# Fitting a minibinder to a nuclear transport factor 2 family protein

A binder for this site has to cover exposed hydrophobic side chains without stranding the polar and charged groups that lie among them. The site spans strands, loops and part of a helix on a nuclear transport factor 2 family protein from Streptomyces sp. NBC_01727, and the binder is a helical protein of 93 residues. All structures and binding outcomes here are computed from models of the complex, and none is measured.

Target sequence: MTDRHRIIVERYLEAWNATDAILRAKAVASAWDLSGIYNSSMGNAKGHDDLVGLIAGFRARFPGALFHLAGDIHNLDDIISVEWEILYPDCEAPAATGRDIIVVAANDRIQAVHSTFSGAINERVTDPGGQFR

Starting binder: SKKLSKSQKNLEEIFYDLLMIVADKYGFKIPEVLKQLAEFIKGGYEGLSPEFKKAIDEHNENQIESFREQLEKAGLSKEKIEEILKKVKKLLN

Structure prediction before any mutation:
């Protein structure tokens, strides 16, 4: 169960991190259902071509940014919650964090994602006064 | 050490764009958005003013409705969509 969900999440993030157009198309096709939808404040996509275009636009605007898993993978049945962070190779701390909710189809391909941005690195600091999340 | 890298400046642009989406919807002006961007970079969501936090929260709830609409357009039944959204909301909390 956990290994299955981790593989799905790894394929999801691989698509976002692909810098080559051919590899990106293959990663999207491997991770996503043909009718997969992506929902976020920054843009929506439906189907492999839209998804490839959305990711390509992000890569072009923010070259070198890499998505990494930031915590444990959680789930309710076939719906996965993953926290991610964006890292640049020249930066020690994450530049941005967020949480994606991934709806998995029966074929282990992604049917839908609801994506949110959560914050800057200061939300991750264990301060003396407390902690959040 | 002395200046933000080009990559960090690009990410501030992402945050500005996100804050402007909320600001345009809820009537905040650009000078206030720039002030809130500075507070967001320092302390994240918790550093934002109460009024801006409320606007972000309302925007996030509206984004759940946007997700529902996409699921409907994808042909999922109302029963399946309600099941999905219940779980999505639980996982986001």
């Amino acid at each position: 169960m956990t290994d299955r969900h981790r593989i799905i999440v790894e394929r999801y993030l691989e698509a976002w991190n692909a810098t080559d157009a051919i590899l990106r198309a293959k990663a999207v096709a491997s991770a996503w259902d043909l009718s997969g939808i992506y929902n976020s404040s920054m843009g929506n996509a439906k189907g492999h071509d839209d998804l490839v275009g959305l990711i390509a636009g992000f890569r072009a605007r923010f070259p070198g940014a890499l998505f990494h898993l930031a915590g444990d993978i959680h789930n309710l049945d076939d719906i996965i919650s993953v926290e991610w962070e964006i890292l640049y190779p020249d930066c020690e701390a994450p530049a941005a964090t967020g949480r994606d909710i991934i709806v998995v189809a029966a074929n282990d391909r992604i049917q839908a994602v609801h994506s949110t941005f959560s914050g800057a690195i200061n939300e991750r600091v264990t301060d003396p006064g407390g902690q959040f999340r | 050490s002395k200046k933000l890298s080009k990559s960090q400046k690009n990410l501030e642009e992402i945050f500005y764009d996100l804050l402007m989406i909320v600001a345009d919807k809820y009537g905040f002006k650009i000078p206030e958005v720039l002030k809130q961007l500075a507070e967001f970079i320092k302390g994240g969501y918790e550093g934002l003013s109460p009024e801006f936090k409320k606007a972000i929260d309302e925007h996030n709830e509206n984004q759940i409705e946007s997700f529902r609409e996409q699921l409907e357009k994808a042909g999922l039944s109302k029963e399946k969509i309600e099941e999905i959204l219940k779980k999505v909301k639980k996982l986001l909390n």

Mutations are always in the binder. Each design is made from the best design so far and compared with it, beginning with the starting binder.

## Around target Arg61, Phe117 and the strands

What happens when Glu13Ala, Gly44Asp and Leu71Ala are made together? Predicted binding is greatly reduced, and the binder cannot be placed reliably. Glu13 had formed a salt bridge with target Arg61, Leu71 had rested on target Ile37, and Gly44 had sat in a loop without a lasting contact. Alanine offers neither the charge nor the bulk, though the cause remains uncertain.

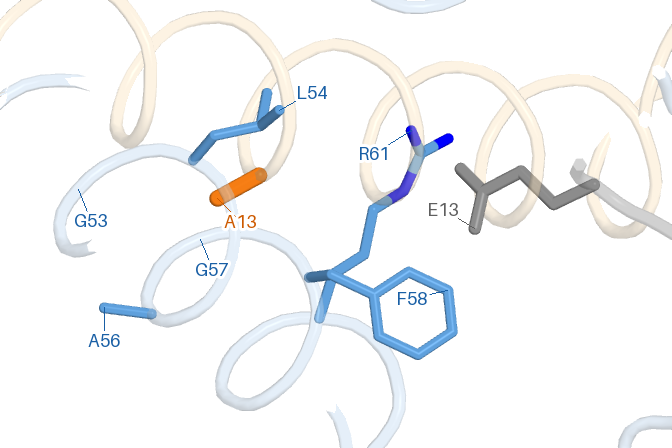
Glu13Ala near target Phe58 and Arg61, overlaid on the earlier pose, with the old side chain gray, the new one orange and target residues blue. Throughout, dashed lines are the polar contacts of just the one model drawn; the text counts only contacts that most of the models share.

How does the pair Leu18Phe and Phe40Tyr fare? The modelled interaction gets stronger. In helix 1, Phe18 keeps the leucine's contact with target Phe117 but gives up target Met42. In helix 2, Tyr40 stays against target Gly119. Pairing aromatic rings at Phe117 may help, although neither mutation is tested alone. Both carry forward into the new best design so far.

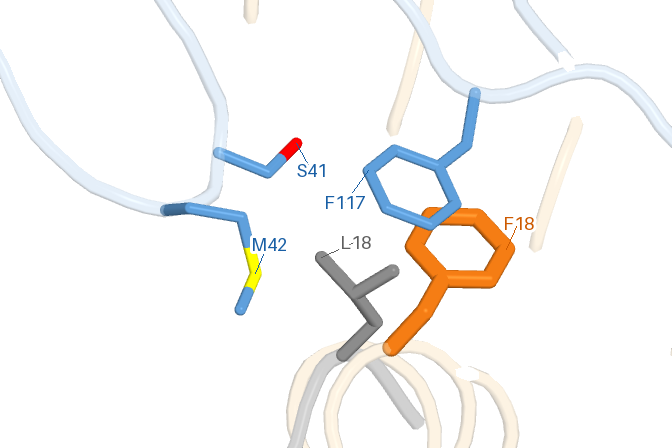
Leu18Phe beside target Ser41, Met42 and Phe117.

What follows from Gln8Asn, Phe18Leu and Phe67Leu? Predicted binding falls sharply. Phe67, in helix 3, had covered target Asn39, Ala112, Val113 and His114, whereas leucine reaches only Asn39 and His114. Asn8 loses a faint contact with target Cys91, and position 18 regains its original leucine. The broad phenyl ring at 67 probably fills this strand surface better.

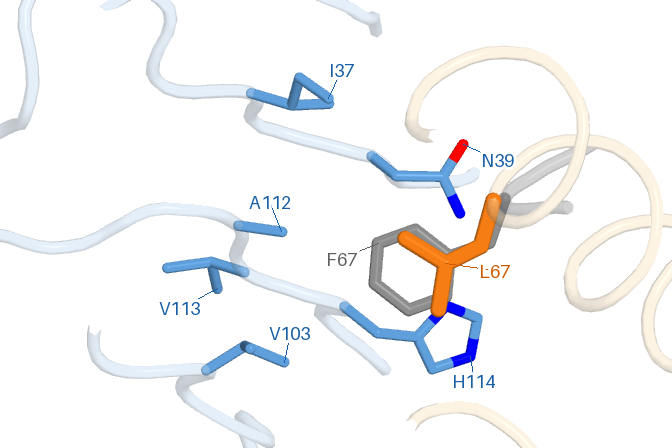
Phe67Leu among target Asn39, Ala112, Val113 and His114.

What do Phe18Ile, Leu91Ile and Leu92Met do? They weaken the modelled interaction. Ile18 still meets target Phe117. At the end of helix 4, Ile91 and Met92 keep the leucines' contacts, including target Ile101, and add backbone hydrogen bonds to target Arg99. These local contacts do not explain the decline, though binder Asn10 also loses a hydrogen bond to target Tyr88.

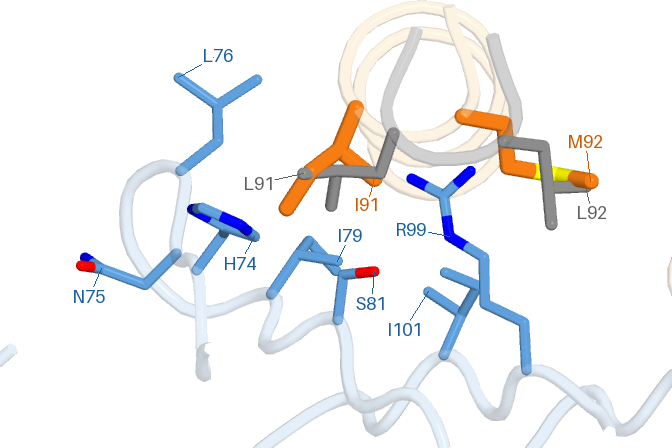
Leu91Ile and Leu92Met near target Leu76, Ile79, Arg99 and Ile101.

And if the mutations are Phe18Gln, Lys42Leu and Tyr45Gln? The modelled interaction becomes much weaker. Gln18 only grazes target Met42 and Phe117, and Gln45, in a loop, lets go of target Gly119. Binder position 42 makes no lasting contact in either form. Trading aromatic rings for polar amides probably leaves hydrophobic surface poorly covered.

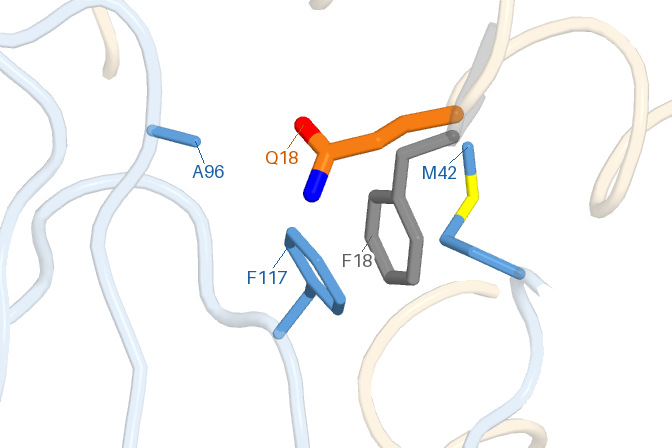
Phe18Gln near target Met42, Ala96 and Phe117.

## Target Asn39 and the region around Tyr88

Where do Gln70Val and Ile84Leu lead? Predicted binding drops steeply, and the binder repositions. Gln70, in helix 3, had hydrogen bonded to target Asn39 and the backbone of target Tyr38 and Ala45. Valine merely touches Asn39, since its side chain cannot form such bonds. Leu84 retains target Ile79 and Val103, so the lost polar network is the likelier cause.

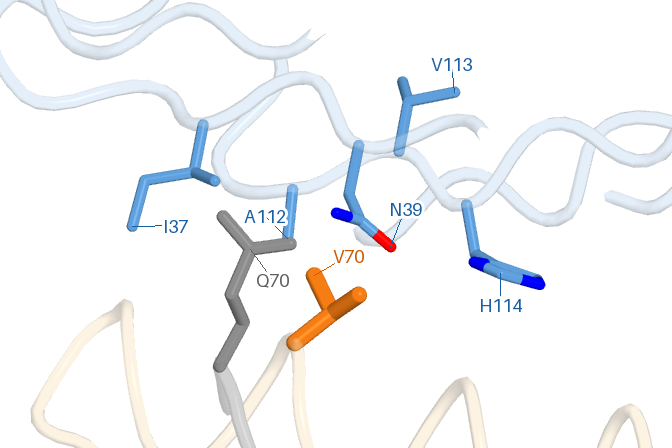
Gln70Val near target Ile37 and Asn39, with the old binder overlaid on the new pose.

What is the effect of Leu11Ile, Tyr45Ser and Asn60Leu? Predicted binding is essentially unchanged. Ile11 keeps target Ala95 but loses Pro94, Ser45 leaves target Gly119, and position 60 remains peripheral. The binder settles differently, and its Lys6 gains a salt bridge with target Asp90, which may offset the losses. These mutations are not kept.

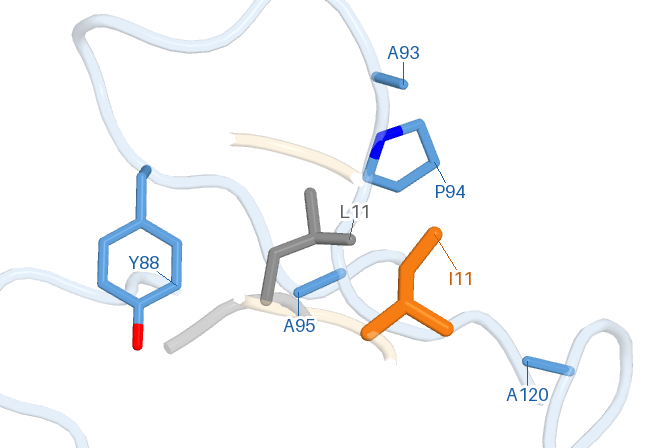
Leu11Ile near target Tyr88, Pro94 and Ala95.

How does helix 1 respond to Gln8Leu, Asn10Asp and Glu13Gln? Predicted binding is improved. Leu8 sits against target Cys91, which glutamine only brushed. Asp10 stays on target Phe62 and Tyr88, without the asparagine's hydrogen bond, and Gln13 makes firmer contact with Phe62. Nearby, binder Phe18 gains target Met42 and binder Tyr40 gains target Phe117. Closer nonpolar packing may explain the gain, and all three mutations join the best design so far.

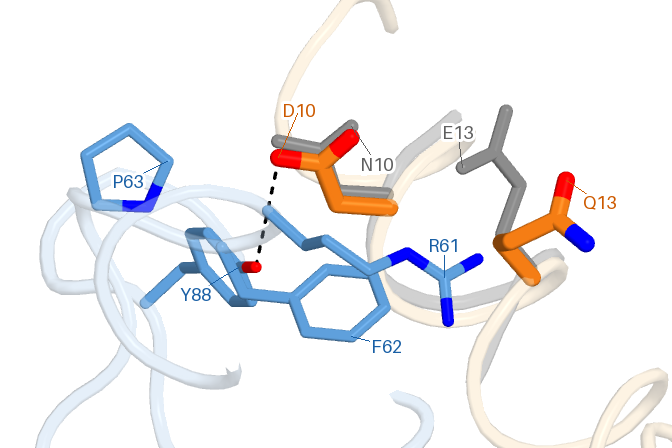
Asn10Asp and Glu13Gln beside target Arg61, Phe62 and Tyr88.

## Helix 3 against the target's strands

What comes of Asp17Lys, Phe67Asn and Leu76Ile? The modelled interaction is far weaker, and the binder moves. Lysine removes the salt bridge from position 17 to target Arg61 and puts a like charge nearby. Asn67 hydrogen bonds to target Asn39 and His114 but leaves Ala112 and Val113, while Ile76 leans on target Gln111. Both the charge reversal and the missing ring could contribute.

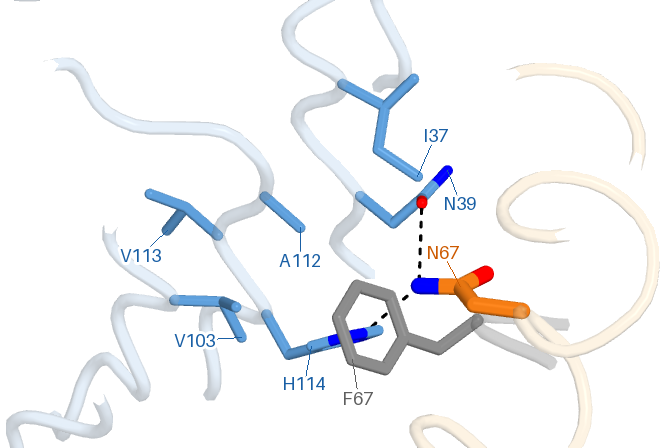
Phe67Asn among target Asn39, Ala112, Val113 and His114.

What about Phe67Asp with Ala74Asp? Predicted binding is heavily reduced, with the binder again displaced. Asp67 hydrogen bonds to target His114 but abandons the ring's other partners. Asp74, at a formerly marginal position, touches target Ile37 and makes a backbone hydrogen bond to target Lys46. As with asparagine, polar bonding at 67 seems a poor substitute for broad packing.

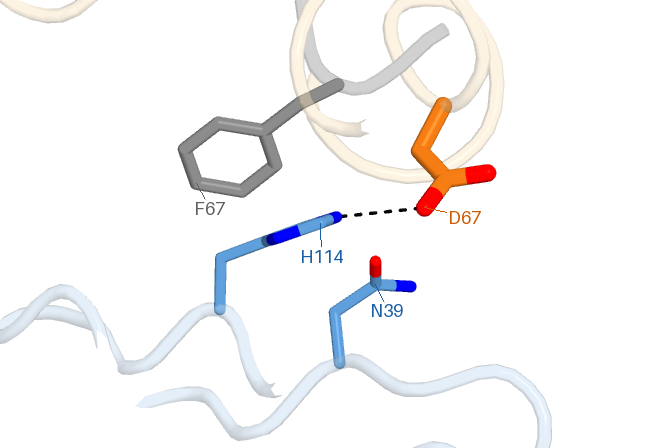
Phe67Asp near target Asn39 and His114, with the old binder overlaid on the new pose.

## Helices 1 and 2 around target Phe117

How do Phe18Ser, Leu76Ile and Lys80Tyr turn out? There is a large loss of predicted binding. Phe18 had lain against target Ser41, Met42 and Phe117, a patch that serine hardly reaches. Ile76 meets target Gln111 and Tyr80 gains a hydrogen bond to target Asp78, but these additions apparently cannot make up for the uncovered hydrophobic surface.

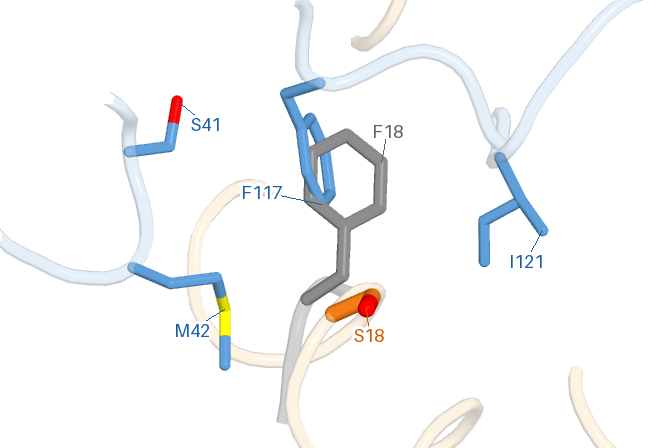
Phe18Ser near target Ser41, Met42 and Phe117.

What results from Leu8Phe, Tyr40Arg and Leu71Lys? Predicted binding is much reduced, and no dependable arrangement of the complex emerges. Leu8 had touched target Cys91, Tyr40 had met target Phe117 and hydrogen bonded to the Gly119 backbone, and Leu71 had covered target Ile37. Placing positive charges at the last two sites may be costly, but there are no reliable new contacts to confirm it.

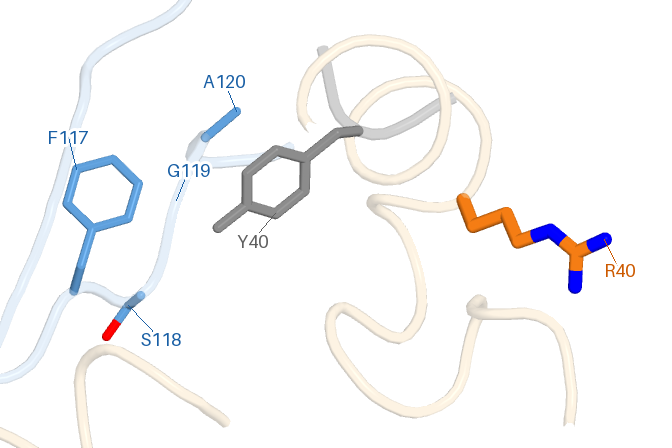
Tyr40Arg near target Phe117 and Gly119, overlaid on the earlier pose.

What changes with Leu8Phe and Phe15Trp? The modelled interaction weakens. Phe8 leaves target Cys91 and only skims Val125. Phe15 had nestled among target Pro94, Ala95, Ala96, Phe117 and Ala120, whereas tryptophan lies against Ser118 and Ile121 and hydrogen bonds to the Ala95 backbone. The larger ring may not fit the original niche.

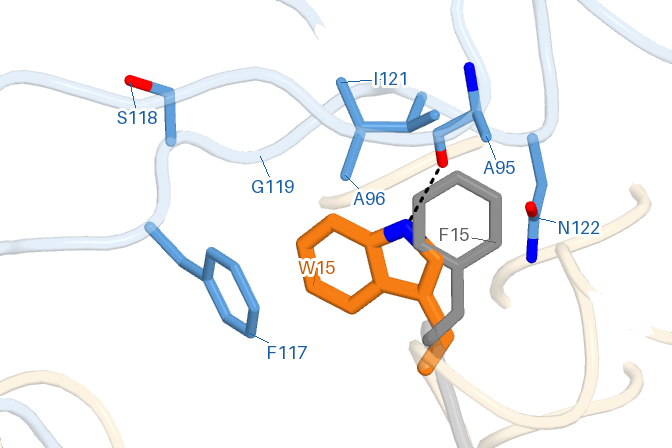
Phe15Trp among target Ala95, Phe117, Ser118 and Ile121.

## Helices 3 and 4 near target Ile79 and Val103

How does the binder take Gln13Ser, Ile84Trp and Val88Asn? Predicted binding declines severely, and the binder changes position. Ser13 trades target Phe62 for a hydrogen bond to Arg61. Trp84 still meets target Ile79 and Val103, and Asn88 still meets target Ile101. Although those partners persist, a bulky indole and a polar amide may suit this aliphatic patch poorly.

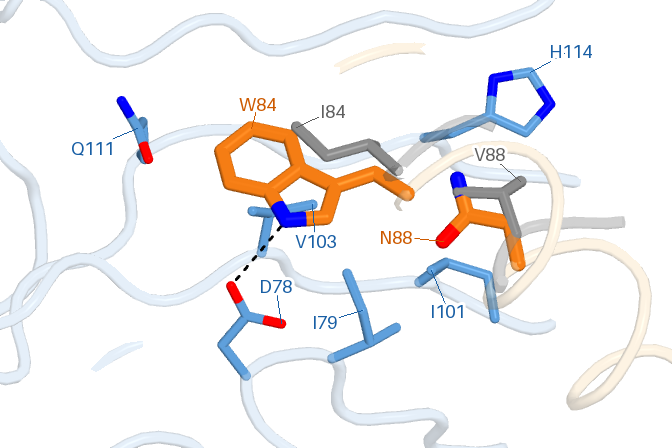
Ile84Trp and Val88Asn near target Ile79, Ile101 and Val103.

What do Gln13Ser, Phe18Leu and Leu91Phe bring? They reduce predicted binding. Ser13 again exchanges target Phe62 for hydrogen bonding to Arg61. Leu18 keeps target Met42 and Phe117, losing Ser41 and gaining Phe132. Phe91 adds target His74 to the leucine's partners, yet binder Ser7 loses target Tyr88 and Asp90. The contacts point to no single cause.

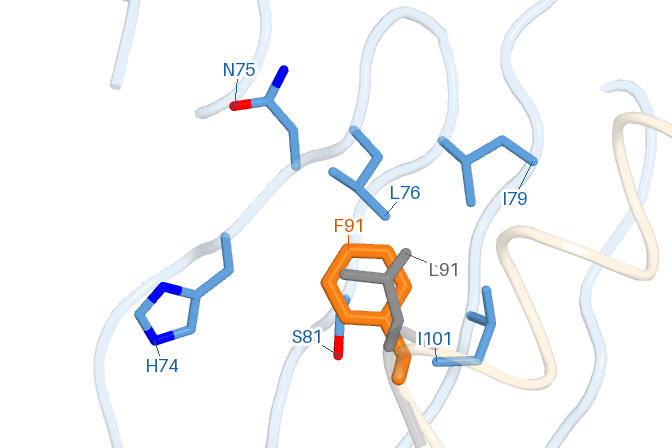
Leu91Phe among target His74, Leu76, Ile79 and Ile101.

What happens when Leu8Phe accompanies Leu91Ile and Leu92Met? The modelled interaction gets much weaker. Phe8 touches target Cys91 and Ala93, Ile91 keeps the leucine's partners, and Met92 loses its packing with target Arg99 and Thr116. The backbone hydrogen bonds to Arg99 reappear, again in a design with lower predicted binding. Contacts alone hardly account for so large a drop.

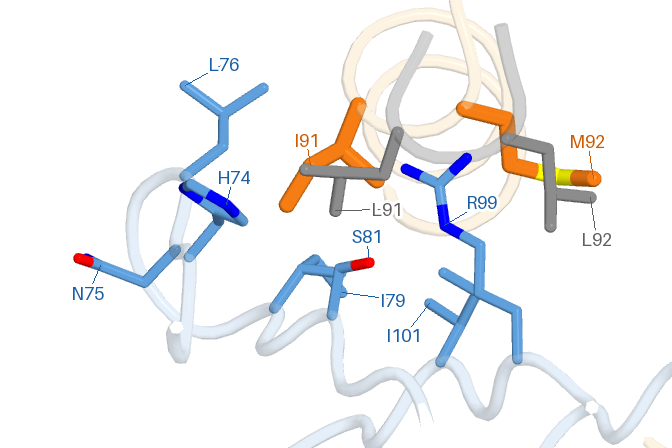
Leu91Ile and Leu92Met beside target Ile79, Ser81, Arg99 and Ile101.

Where do Lys6Tyr, Leu71Phe and Lys90Val leave the complex? Predicted binding is reduced. Position 6 stays free of lasting contacts, and Val90 keeps target Leu76. Phe71 leaves target Ile37 for Val103, Gln111 and Ala112, while the binder realigns and its Gln13 loses target Phe62. The larger side chain at 71 may be nudging the binder out of register.

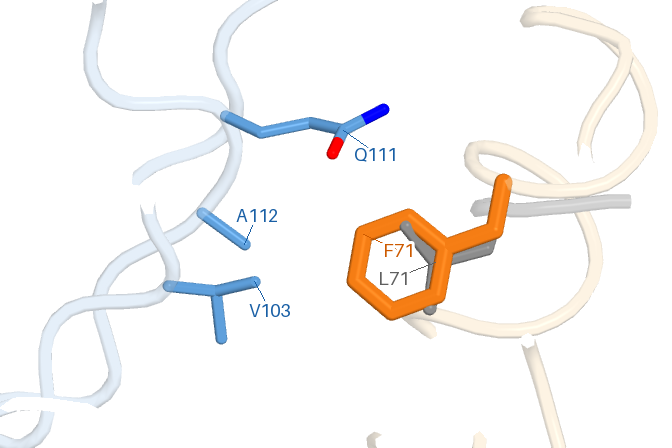
Leu71Phe near target Val103, Gln111 and Ala112, with the old binder overlaid on the new pose.

## Helix 1 between target Tyr88 and Met42

What is the outcome of Asp10Met and Ile21Phe? Predicted binding is far lower. Met10 extends beyond target Phe62 and Tyr88 to Phe58, Ala65, Ile86 and Ala95, while Phe21 keeps the isoleucine's contacts with target Ser41 and Met42. The binder sits differently, and its Ser7 loses target Tyr88 and Asp90. The added bulk may unseat the helix.

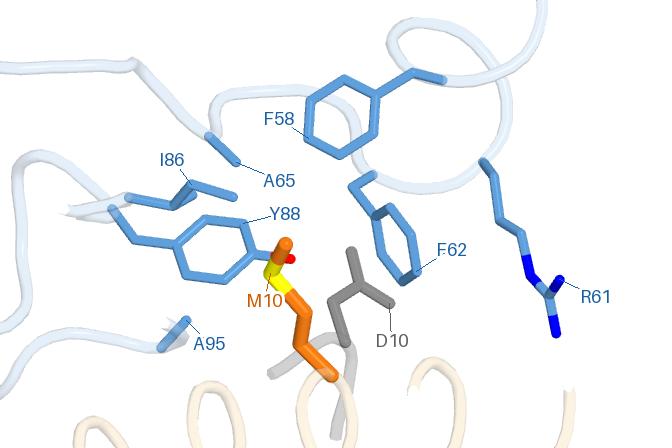
Asp10Met among target Phe58, Phe62, Ile86 and Tyr88.

And Ile21Phe with Leu76Ala? The modelled interaction weakens greatly. Phe21 touches target Ser41 but no longer Met42, which binder Asp17 also loses. Ala76 gives up only a faint contact with target Gln111. Both designs containing Phe21 fare poorly, suggesting that isoleucine fits this loop better, though the mutation is never made alone.

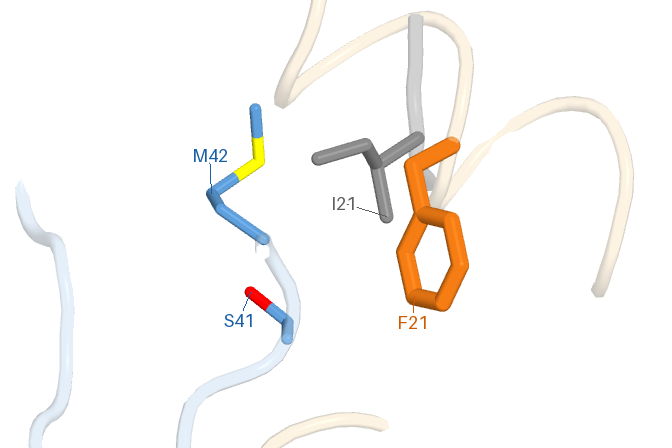
Ile21Phe beside target Ser41 and Met42.

## The whole interface

The best design overall combines Gln8Leu, Asn10Asp, Glu13Gln, Leu18Phe and Phe40Tyr. Its predicted binding is greatly improved over the starting binder, and its interface is modelled with confidence.

Its sequence: SKKLSKSLKDLEQIFYDFLMIVADKYGFKIPEVLKQLAEYIKGGYEGLSPEFKKAIDEHNENQIESFREQLEKAGLSKEKIEEILKKVKKLLN

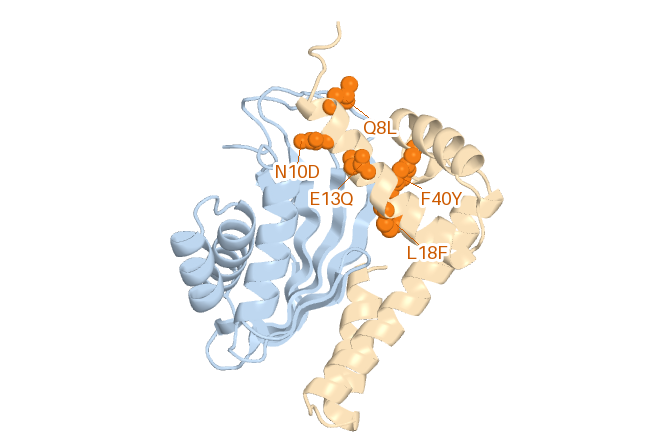
The final complex, with the target pale blue, the binder pale orange and side chains that differ from the start shown as orange spheres.

Because the mutations came in groups, preferences at single positions are inferences. The predictions favor a hydrophobic cluster of binder Ile14, Phe15, Phe18 and Tyr40 around target Phe117, with Ile21 against target Met42 and Leu8 against target Cys91. Binder Asp10 and Gln13 lie beside target Phe62, and the acidic Asp17 pairs with target Arg61.

On the target's strands, the predictions favor a phenyl ring at binder position 67, a hydrogen-bonding side chain such as glutamine at 70, and moderately sized aliphatic residues at 71, 84, 88, 91 and 92. They argue against small or polar replacements at 18 and 67, positive charge at 17, 40 and 71, and extra bulk at 8, 10, 15, 21 and 84. A new hydrogen bond or contact seems of little value when it costs the close fit already in place.